# Fitting a minibinder to a RimI-like enzyme

How does a small protein cover a greasy patch bordered by charges? This site on the ribosomal protein S18 acetylase RimI-like enzyme from Paenibacillus mixes leucines and a tryptophan with arginines and an exposed strand edge. Burying the nonpolar groups is favorable, but any polar group stripped of water needs a new partner.

Target sequence: MALRIYTLQTLQETALWREAFAKGGLDRPIGYYADCFEANRGGTRITVLAEADGAIAGCGHVLKASGYALFREAGIAEVNDLNVLPEFRRRGVGGRLLDELEAIASRRYAPIGLGVGLDASYVPAQRMYANRGYGPDDRGLRLVRAPVEPGGLDRTADRLLYWAKALSAK

Starting binder: MSEKKKEELYKEFKEETLKYFPDITEEEVKNLFGHLYNKFLKKIPDDTKLKFRFKDDVLNIDVIE

Folding the sequences together gives this model.
Amino acid sequence: MALRIYTLQTLQETALWREAFAKGGLDRPIGYYADCFEANRGGTRITVLAEADGAIAGCGHVLKASGYALFREAGIAEVNDLNVLPEFRRRGVGGRLLDELEAIASRRYAPIGLGVGLDASYVPAQRMYANRGYGPDDRGLRLVRAPVEPGGLDRTADRLLYWAKALSAK
Amino acid sequence: MSEKKKEELYKEFKEETLKYFPDITEEEVKNLFGHLYNKFLKKIPDDTKLKFRFKDDVLNIDVIE
Repeated sequence: MALRIYTLQTLQETALWREAFAKGGLDRPIGYYADCFEANRGGTRITVLAEADGAIAGCGHVLKASGYALFREAGIAEVNDLNVLPEFRRRGVGGRLLDELEAIASRRYAPIGLGVGLDASYVPAQRMYANRGYGPDDRGLRLVRAPVEPGGLDRTADRLLYWAKALSAK
Repeated sequence: MSEKKKEELYKEFKEETLKYFPDITEEEVKNLFGHLYNKFLKKIPDDTKLKFRFKDDVLNIDVIE
């Protein structure tokens, strides 16, 4: 598998990303891709795309201003919306995306963090993040109720465990 | 920490967590406690008294003297 990771820079790349995610069953709300493109241009978000054998395989982002208030107040950037299309899963694409996001963050936004779910479906992600040094800090565990309204139909939606990692300057 | 003490702390932790997240599942509580145990509790002597407290979305562990 020939895998390339690159930063979103053009409207054409944005369109390819949307088309692939719509086809792959992970489409986002209609305005999401355009908002991401504009945020990338404005420097508040860095989106990376994975291309496997000439096809979009996944995405991930770093947000300068985290949606989680405690991270935002502490200056912790957020890795967000890390997704791999089903046909490309279990081939290391997620790890490669995270490698690039961490490299970007270490140059611009150390430290970084993320939110991860608690149910069994999230155990592989928790393991990957823990192996990369994400985890609770000395202040305790950060557990929040995920927002219910946007895109969610269940008021008992997932809880998110917020983990952070200090990145070494290189 | 002994398995007996670990089980006692799990029960206390579950009770406290349910106050703040009444709909949390047993699977979720076990996952969360696993991270808490590995990070903070594993090395604590059995005779140490602890209290779990949620404040501002952060789970805190207080040593009771």

The 65-residue binder lays its second helix across the patch and runs its second strand along the edge. All structures and outcomes here are computational estimates, and none has been measured.

## Round 1: Asp23Glu

Binder loop residue Asp23 forms a salt bridge with target Arg159. What happens when the same charge reaches farther?

The complex is predicted to be about as stable, so Asp23 stays. Glu23 pairs with target Arg145 instead, apparently an even trade.

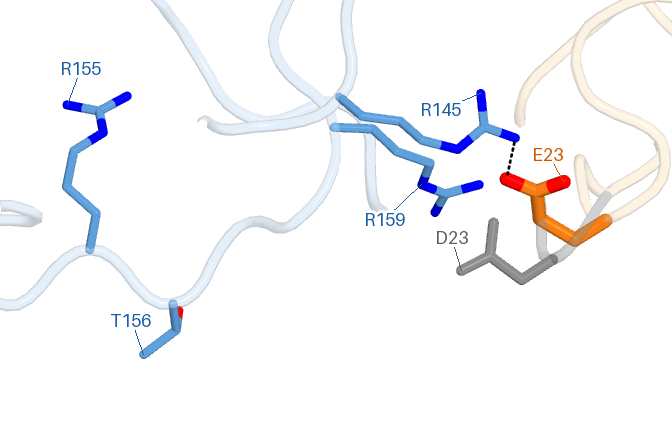
Asp23Glu near target Arg145, Arg155, Thr156 and Arg159, with the old side chain gray, the new one orange and target residues blue. Dashes in these pictures mark polar contacts in a single prediction; the description keeps to bonds found in a majority of the models.

## Round 2: Phe21Met and Asn31His

Phe21, in the same loop, lies against target Leu143, Arg145 and Arg159. On the second helix, Asn31 touches target Leu118 and hydrogen-bonds to Gln126. How do methionine and histidine compare?

Together they are predicted to destabilize the complex. No reliable binding arrangement emerges, so contacts cannot tell us which edit is responsible.

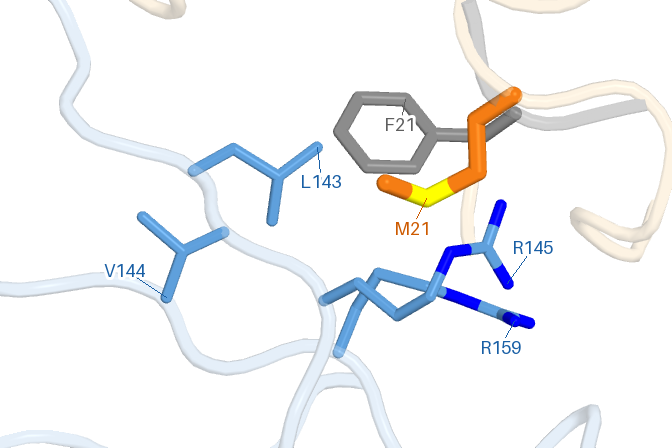
Phe21Met, laid onto the earlier pose, with target Leu143, Val144, Arg145 and Arg159.

## Round 3: Phe13Leu

Phe13, in the binder's first helix, has no lasting contact with the target. Does a smaller hydrophobe there matter?

The edit is predicted to stabilize the complex and enters the running best. Leu13 also stays off the target, but Phe40 gains target Leu141, while Leu59 loses it and Leu32 leaves target Leu161. Repacking within the binder may be the cause.

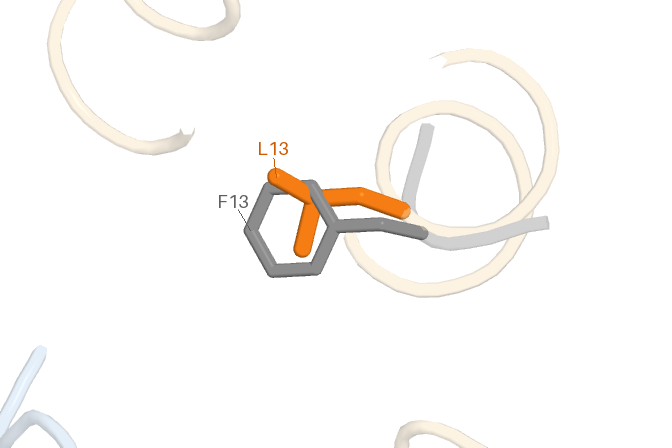
Phe13Leu, with no target residue close enough to draw.

## Round 4: Ile24Tyr

Loop residue Ile24 rests against target Arg159. What does an aromatic ring do here?

A large destabilization is predicted, and the binder cannot be placed with confidence. Tyrosine can stack on arginine, but this loop may lack room for it.

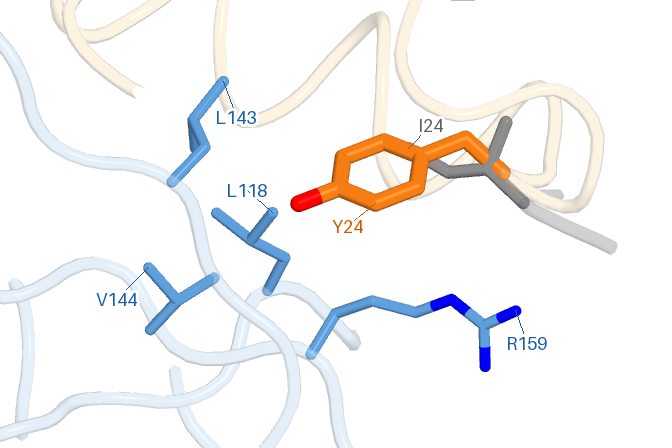
Ile24Tyr with target Leu118, Leu143, Val144 and Arg159.

## Round 5: Thr17Val and His35Ile

Thr17, in the first helix, makes no steady target contact. His35, in the second, hydrogen-bonds to target Gln126 and touches Leu161 and Trp163. What if both become nonpolar?

The pair is predicted to stabilize the complex, and both edits carry forward. Val17 remains off the target, while Ile35 meets target Leu141 and Trp163. Glu28 also reaches target Asp119, and Asn31 bonds to the backbone of target Leu118. Hydrophobic burial plausibly repays histidine's lost hydrogen bond, though neither edit can be credited alone.

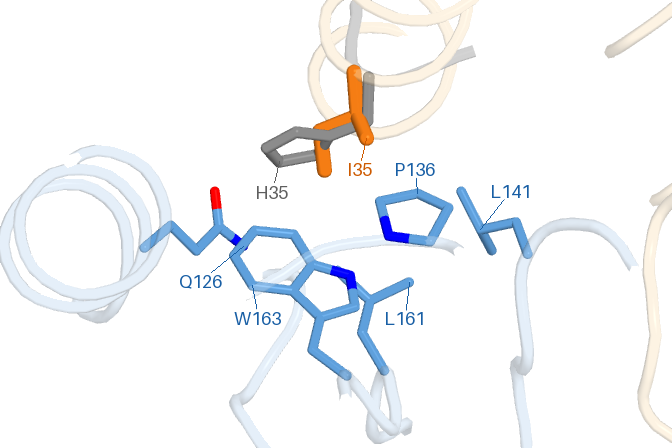
His35Ile with target Gln126, Pro136, Leu141, Leu161 and Trp163.

## Round 6: Lys39Asn and Asp57Gly

Lys39, on the second helix, leans on target Pro136. Loop residue Asp57 touches target Val144 and shares a backbone hydrogen bond with Leu143. What follows from shortening both?

The prediction is a destabilized complex. The proline contact and backbone bond survive, but Gly57 no longer reaches target Val144, and Glu28 loses target Asp119. New packing by Phe40 and Leu59 on target Leu141 apparently does not compensate.

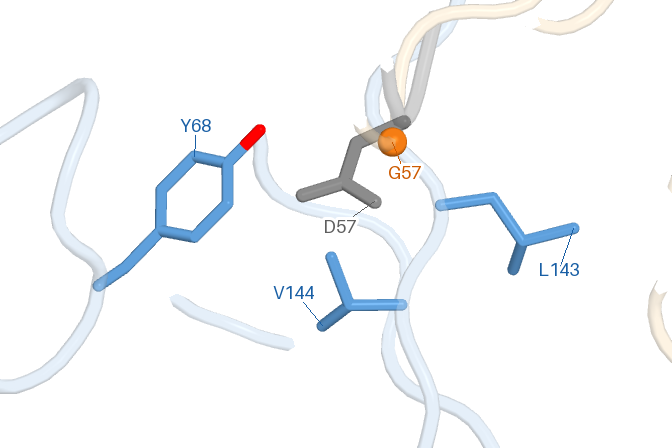
Asp57Gly with target Tyr68, Leu143 and Val144.

## Round 7: Asp23Trp and Asn31Tyr

Asp23 pairs with target Arg159, while Asn31 hydrogen-bonds to target Gln126 and the Leu118 backbone. How do large aromatics fare in their place?

They are predicted to destabilize the complex severely, leaving no dependable pose. Bulk replacing compact polar partners is a reasonable suspect at either position.

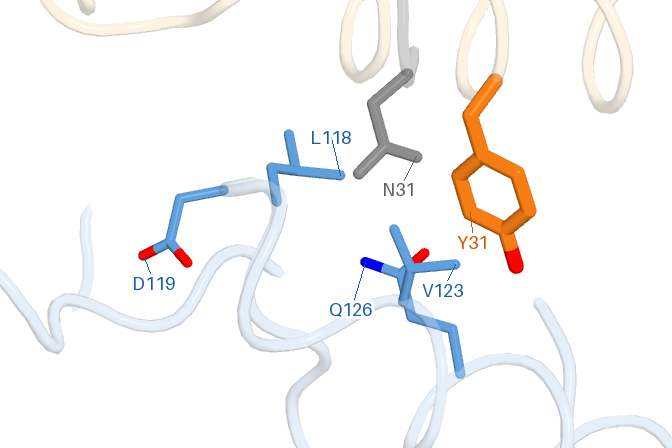
Asn31Tyr with target Leu118, Asp119, Val123 and Gln126.

## Round 8: Thr48Val

Thr48 sits in a binder loop with no steady hold on the target. Does exchanging its hydroxyl for a methyl register?

It does, as a predicted destabilization. Val48 stays off the interface, and Glu28 loses target Asp119, a distant change that explains little.

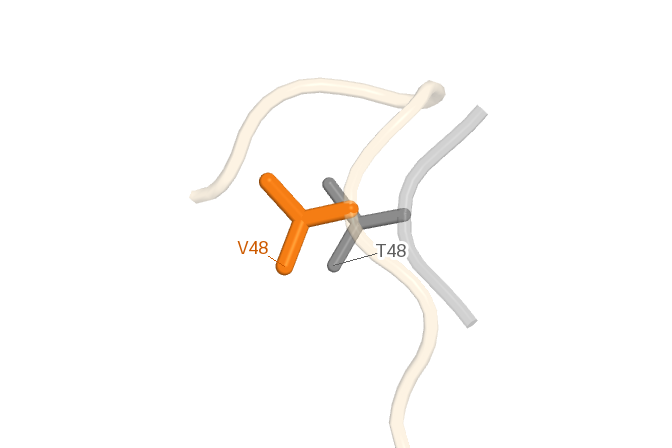
Thr48Val, with no target residue in drawing range.

## Round 9: Phe52Lys

Phe52, in the binder's first strand, also lacks steady target contact. What if a charge replaces the ring?

Lysine is predicted to destabilize the complex greatly. It finds no target partner, and the binder shifts. Val17 and Val58 gain contacts, while Ile24, Glu27 and Asn31 lose some. The ring probably supports the binder's own core.

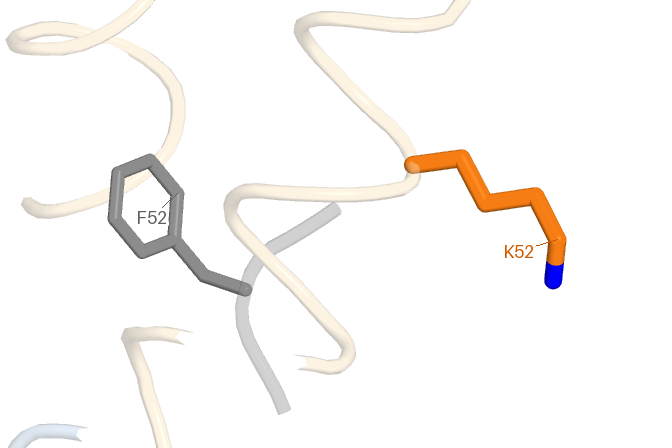
Phe52Lys, with the old binder laid onto the new pose and no target residue nearby.

## Round 10: Asp57Gly

Asp57 still touches target Val144 and bonds to the Leu143 backbone. What does glycine do on its own?

Predicted stability hardly moves, and the running best stands. The Val144 contact goes, but the backbone bond needs no side chain and persists. This suggests that round 6 suffered from Lys39Asn, alone or in combination.

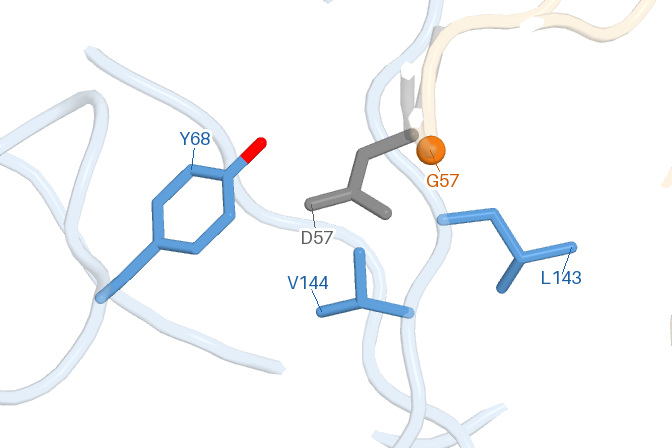
Asp57Gly beside target Tyr68, Leu143 and Val144.

## Round 11: Glu28Ile and Asn60Leu

Glu28, on the second helix, touches target Leu118 and Asp119 and forms a salt bridge with Arg159. Asn60, on the second strand, grazes target Arg139 and Gly140. How does the site receive hydrophobes here?

Strong destabilization is predicted, with no trustworthy placement of the binder. Isoleucine cannot form the salt bridge, a likely cost, although Leu60 may contribute.

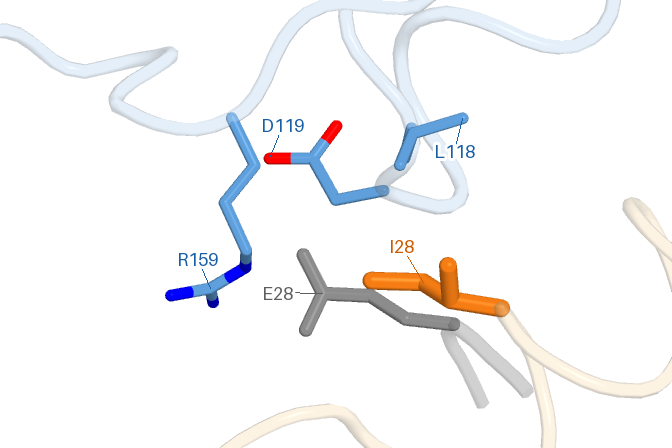
Glu28Ile with target Leu118, Asp119 and Arg159.

## Round 12: Pro22Lys and Val58Ile

Loop residue Pro22 brushes target Arg145, and strand residue Val58 sits against target Gly140. What comes of enlarging both?

The edits are predicted to destabilize the complex, even though Ile58 adds target Arg139 and Arg142, and Asp23 gains a backbone hydrogen bond to target Arg159. Lys22 holds nothing steadily. Losing proline's rigidity, or adding positive charge near arginines, might outweigh those gains.

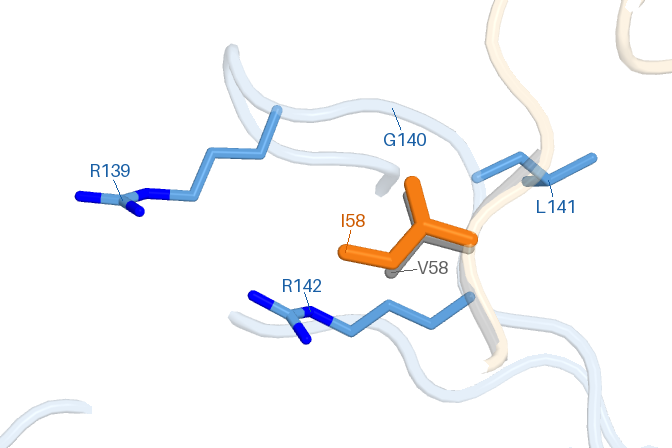
Val58Ile with target Arg139, Gly140, Leu141 and Arg142.

## Round 13: Lys39Ile and Asn60Ala

Lys39 meets target Pro136, and Asn60 skims target Arg139 and Gly140. What does removing their polar ends do?

It is predicted to destabilize the complex sharply. Ile39 keeps the proline and adds target Trp163, Ala60 just reaches target Arg139, and Leu32 loses target Leu141. The branched side chain may nudge the helix, but the edits cannot be separated.

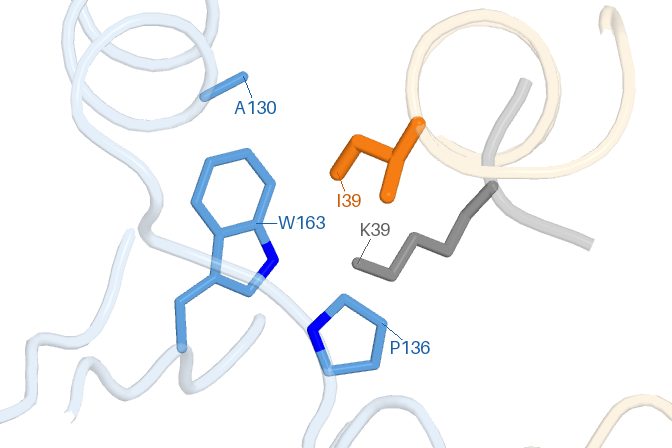
Lys39Ile with target Ala130, Pro136 and Trp163.

## Round 14: Phe40Tyr and Asn60Tyr

Phe40, on the second helix, contacts target Pro136, while Asn60 lies at the fringe of target Arg139 and Gly140. What do tyrosines bring?

They bring a predicted destabilization. Tyr40 adds a hydrogen bond to the backbone of target Asp137 and Tyr60 lies on target Arg139, but Glu27 leaves target Ala120. Perhaps the new bond does not repay taking a hydroxyl out of water.

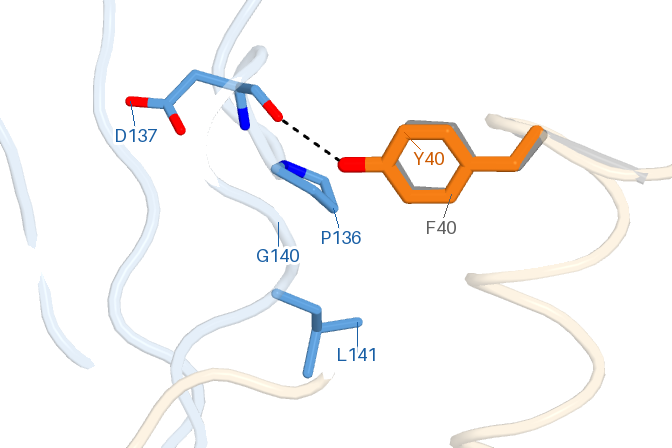
Phe40Tyr with target Pro136, Asp137, Gly140 and Leu141.

## Round 15: Phe21Ile and Pro22Leu

Phe21 now spans target Leu143, Val144, Arg145 and Arg159, and Pro22 just reaches that Arg145. How does the loop respond to branched side chains?

The complex is predicted to be greatly destabilized. Ile21 retains only target Leu143 and Arg159, Leu22 has no steady partner, and Ile24 loses that arginine. A broad ring on a stiff loop seems to fit better, consistent with round 2, though neither round isolates Phe21.

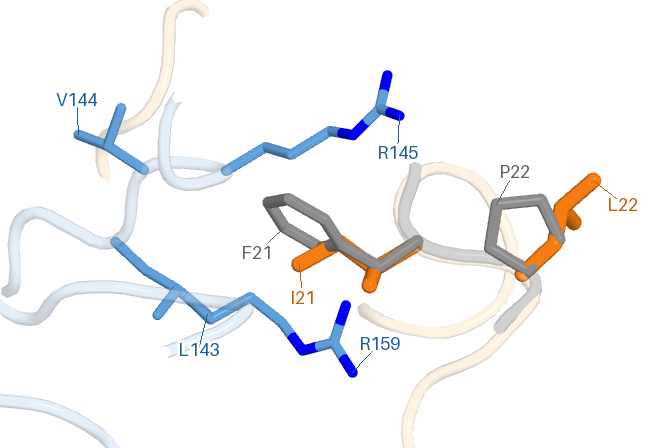
Phe21Ile and Pro22Leu with target Leu143, Val144, Arg145 and Arg159.

## Round 16: Arg53Tyr

Arg53, on the binder's first strand, has no regular target partner. Does tyrosine change anything?

The swap is predicted to destabilize the complex. Tyr53 remains off the target, Leu59 regains target Leu141, and Glu28 loses target Asp119. These contacts offer no clear explanation.

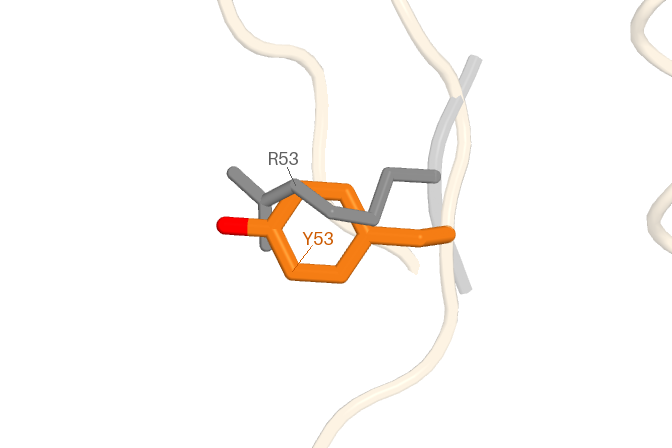
Arg53Tyr, with no target residue near enough to show.

## Round 17: Glu27Gly

Glu27, early in the second helix, touches target Ala120. What happens without its side chain?

The complex is predicted to be neither stabilized nor destabilized appreciably, so Glu27 stays. Glycine loses the contact, which suggests that it contributes little.

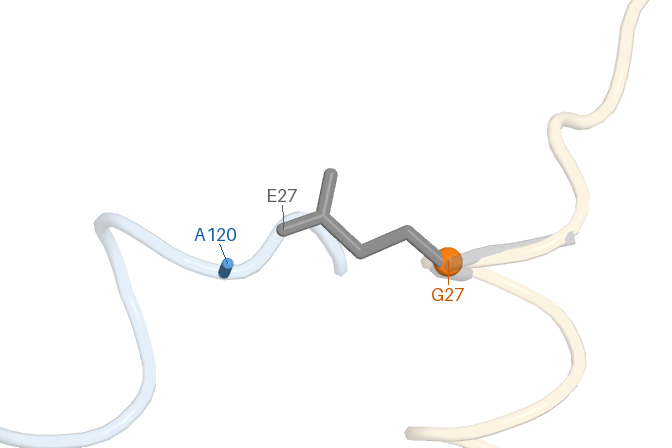
Glu27Gly with target Ala120.

## Round 18: Glu27Asp and Asn31Glu

Glu27 rests on target Ala120, and Asn31 bonds to target Gln126 and the Leu118 backbone. What if one acid shortens and another appears?

Destabilization is predicted. Asp27 loses its contact, and Glu31 touches both of asparagine's partners without hydrogen-bonding to them. Since position 27 tolerates glycine, suspicion falls on Glu31, whose carboxylate cannot donate a hydrogen bond.

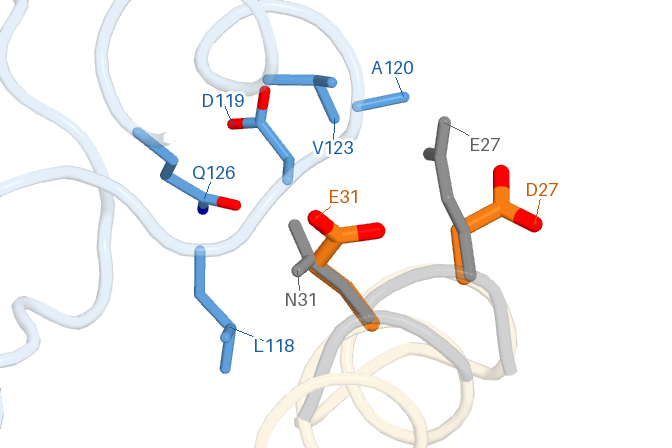
Asn31Glu and Glu27Asp with target Leu118, Asp119, Ala120, Val123 and Gln126.

## Round 19: Ile44Ala

Ile44, in the loop after the second helix, makes no sustained target contact. What does trimming it do?

Alanine is predicted to stabilize the complex greatly and joins the running best. Ala44 stays off the target, yet the pose shifts. Val17 gains target Leu143, Leu32 regains target Leu161, and Phe40 recovers target Asp138. Phe54 and Asp57 release target Leu143, and the strand pairing slides by two residues. The smaller side chain may let helix and strand settle differently, an indirect effect that contacts alone cannot establish.

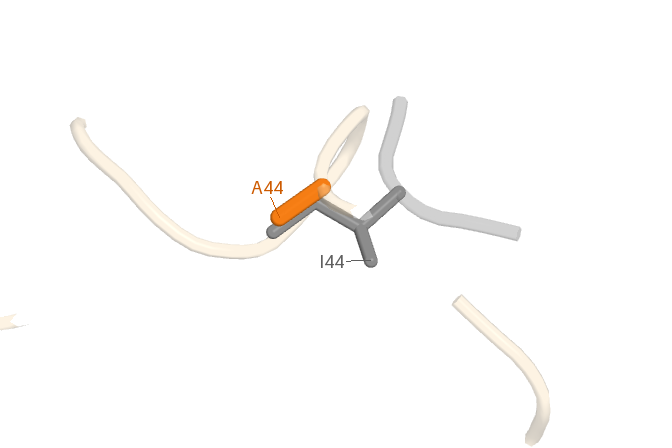
Ile44Ala, with no target residue close enough to appear.

## What this target wants

The best design overall carries Phe13Leu, Thr17Val, His35Ile and Ile44Ala. Its confidently modelled complex is predicted to be far more stable than the starting one.

Final sequence: MSEKKKEELYKELKEEVLKYFPDITEEEVKNLFGILYNKFLKKAPDDTKLKFRFKDDVLNIDVIE

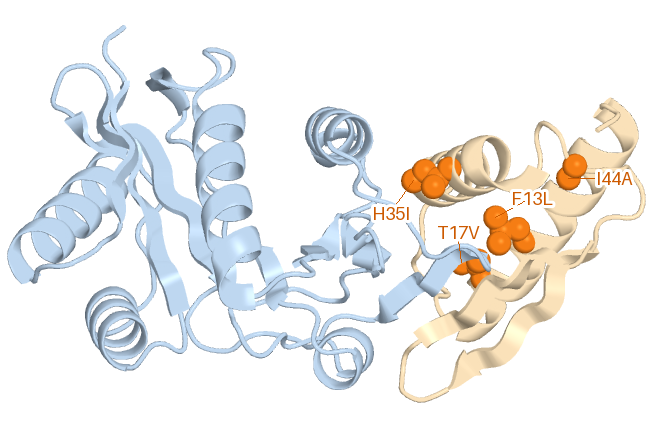
The final complex, with the target pale blue, the binder pale orange and side chains that differ from the start as orange spheres.

The predictions favor a nonpolar helix face, with binder Leu32, Ile35, Leu36 and Phe40 surrounding target Leu141 and extending to its Leu118, Pro136, Leu161 and Trp163. Nearby, Val17 and the Phe21 ring cover target Leu143. At the rim, they favor acids at binder positions 23 and 28 facing target arginine, and a small amide at 31 for target Gln126.

Along the strand edge, the backbones of binder Asp57, Leu59, Ile61 and Val63 pair with target Arg145, Leu143, Leu141 and Arg139, respectively. Binder Asp57 and Asp62 add salt bridges to the arginines there.

Behind the interface, the predictions favor smaller nonpolar residues at binder positions 13 and 44. They disfavor tyrosine at 24 or 53, valine at 48 and lysine at 52. Paired edits argue, less directly, for keeping Phe21, Pro22, Glu28, Asn31, Lys39 and Asn60. Added contacts alone are a poor guide to predicted stability, which appears to depend also on how the binder's fold presents its helix and strand.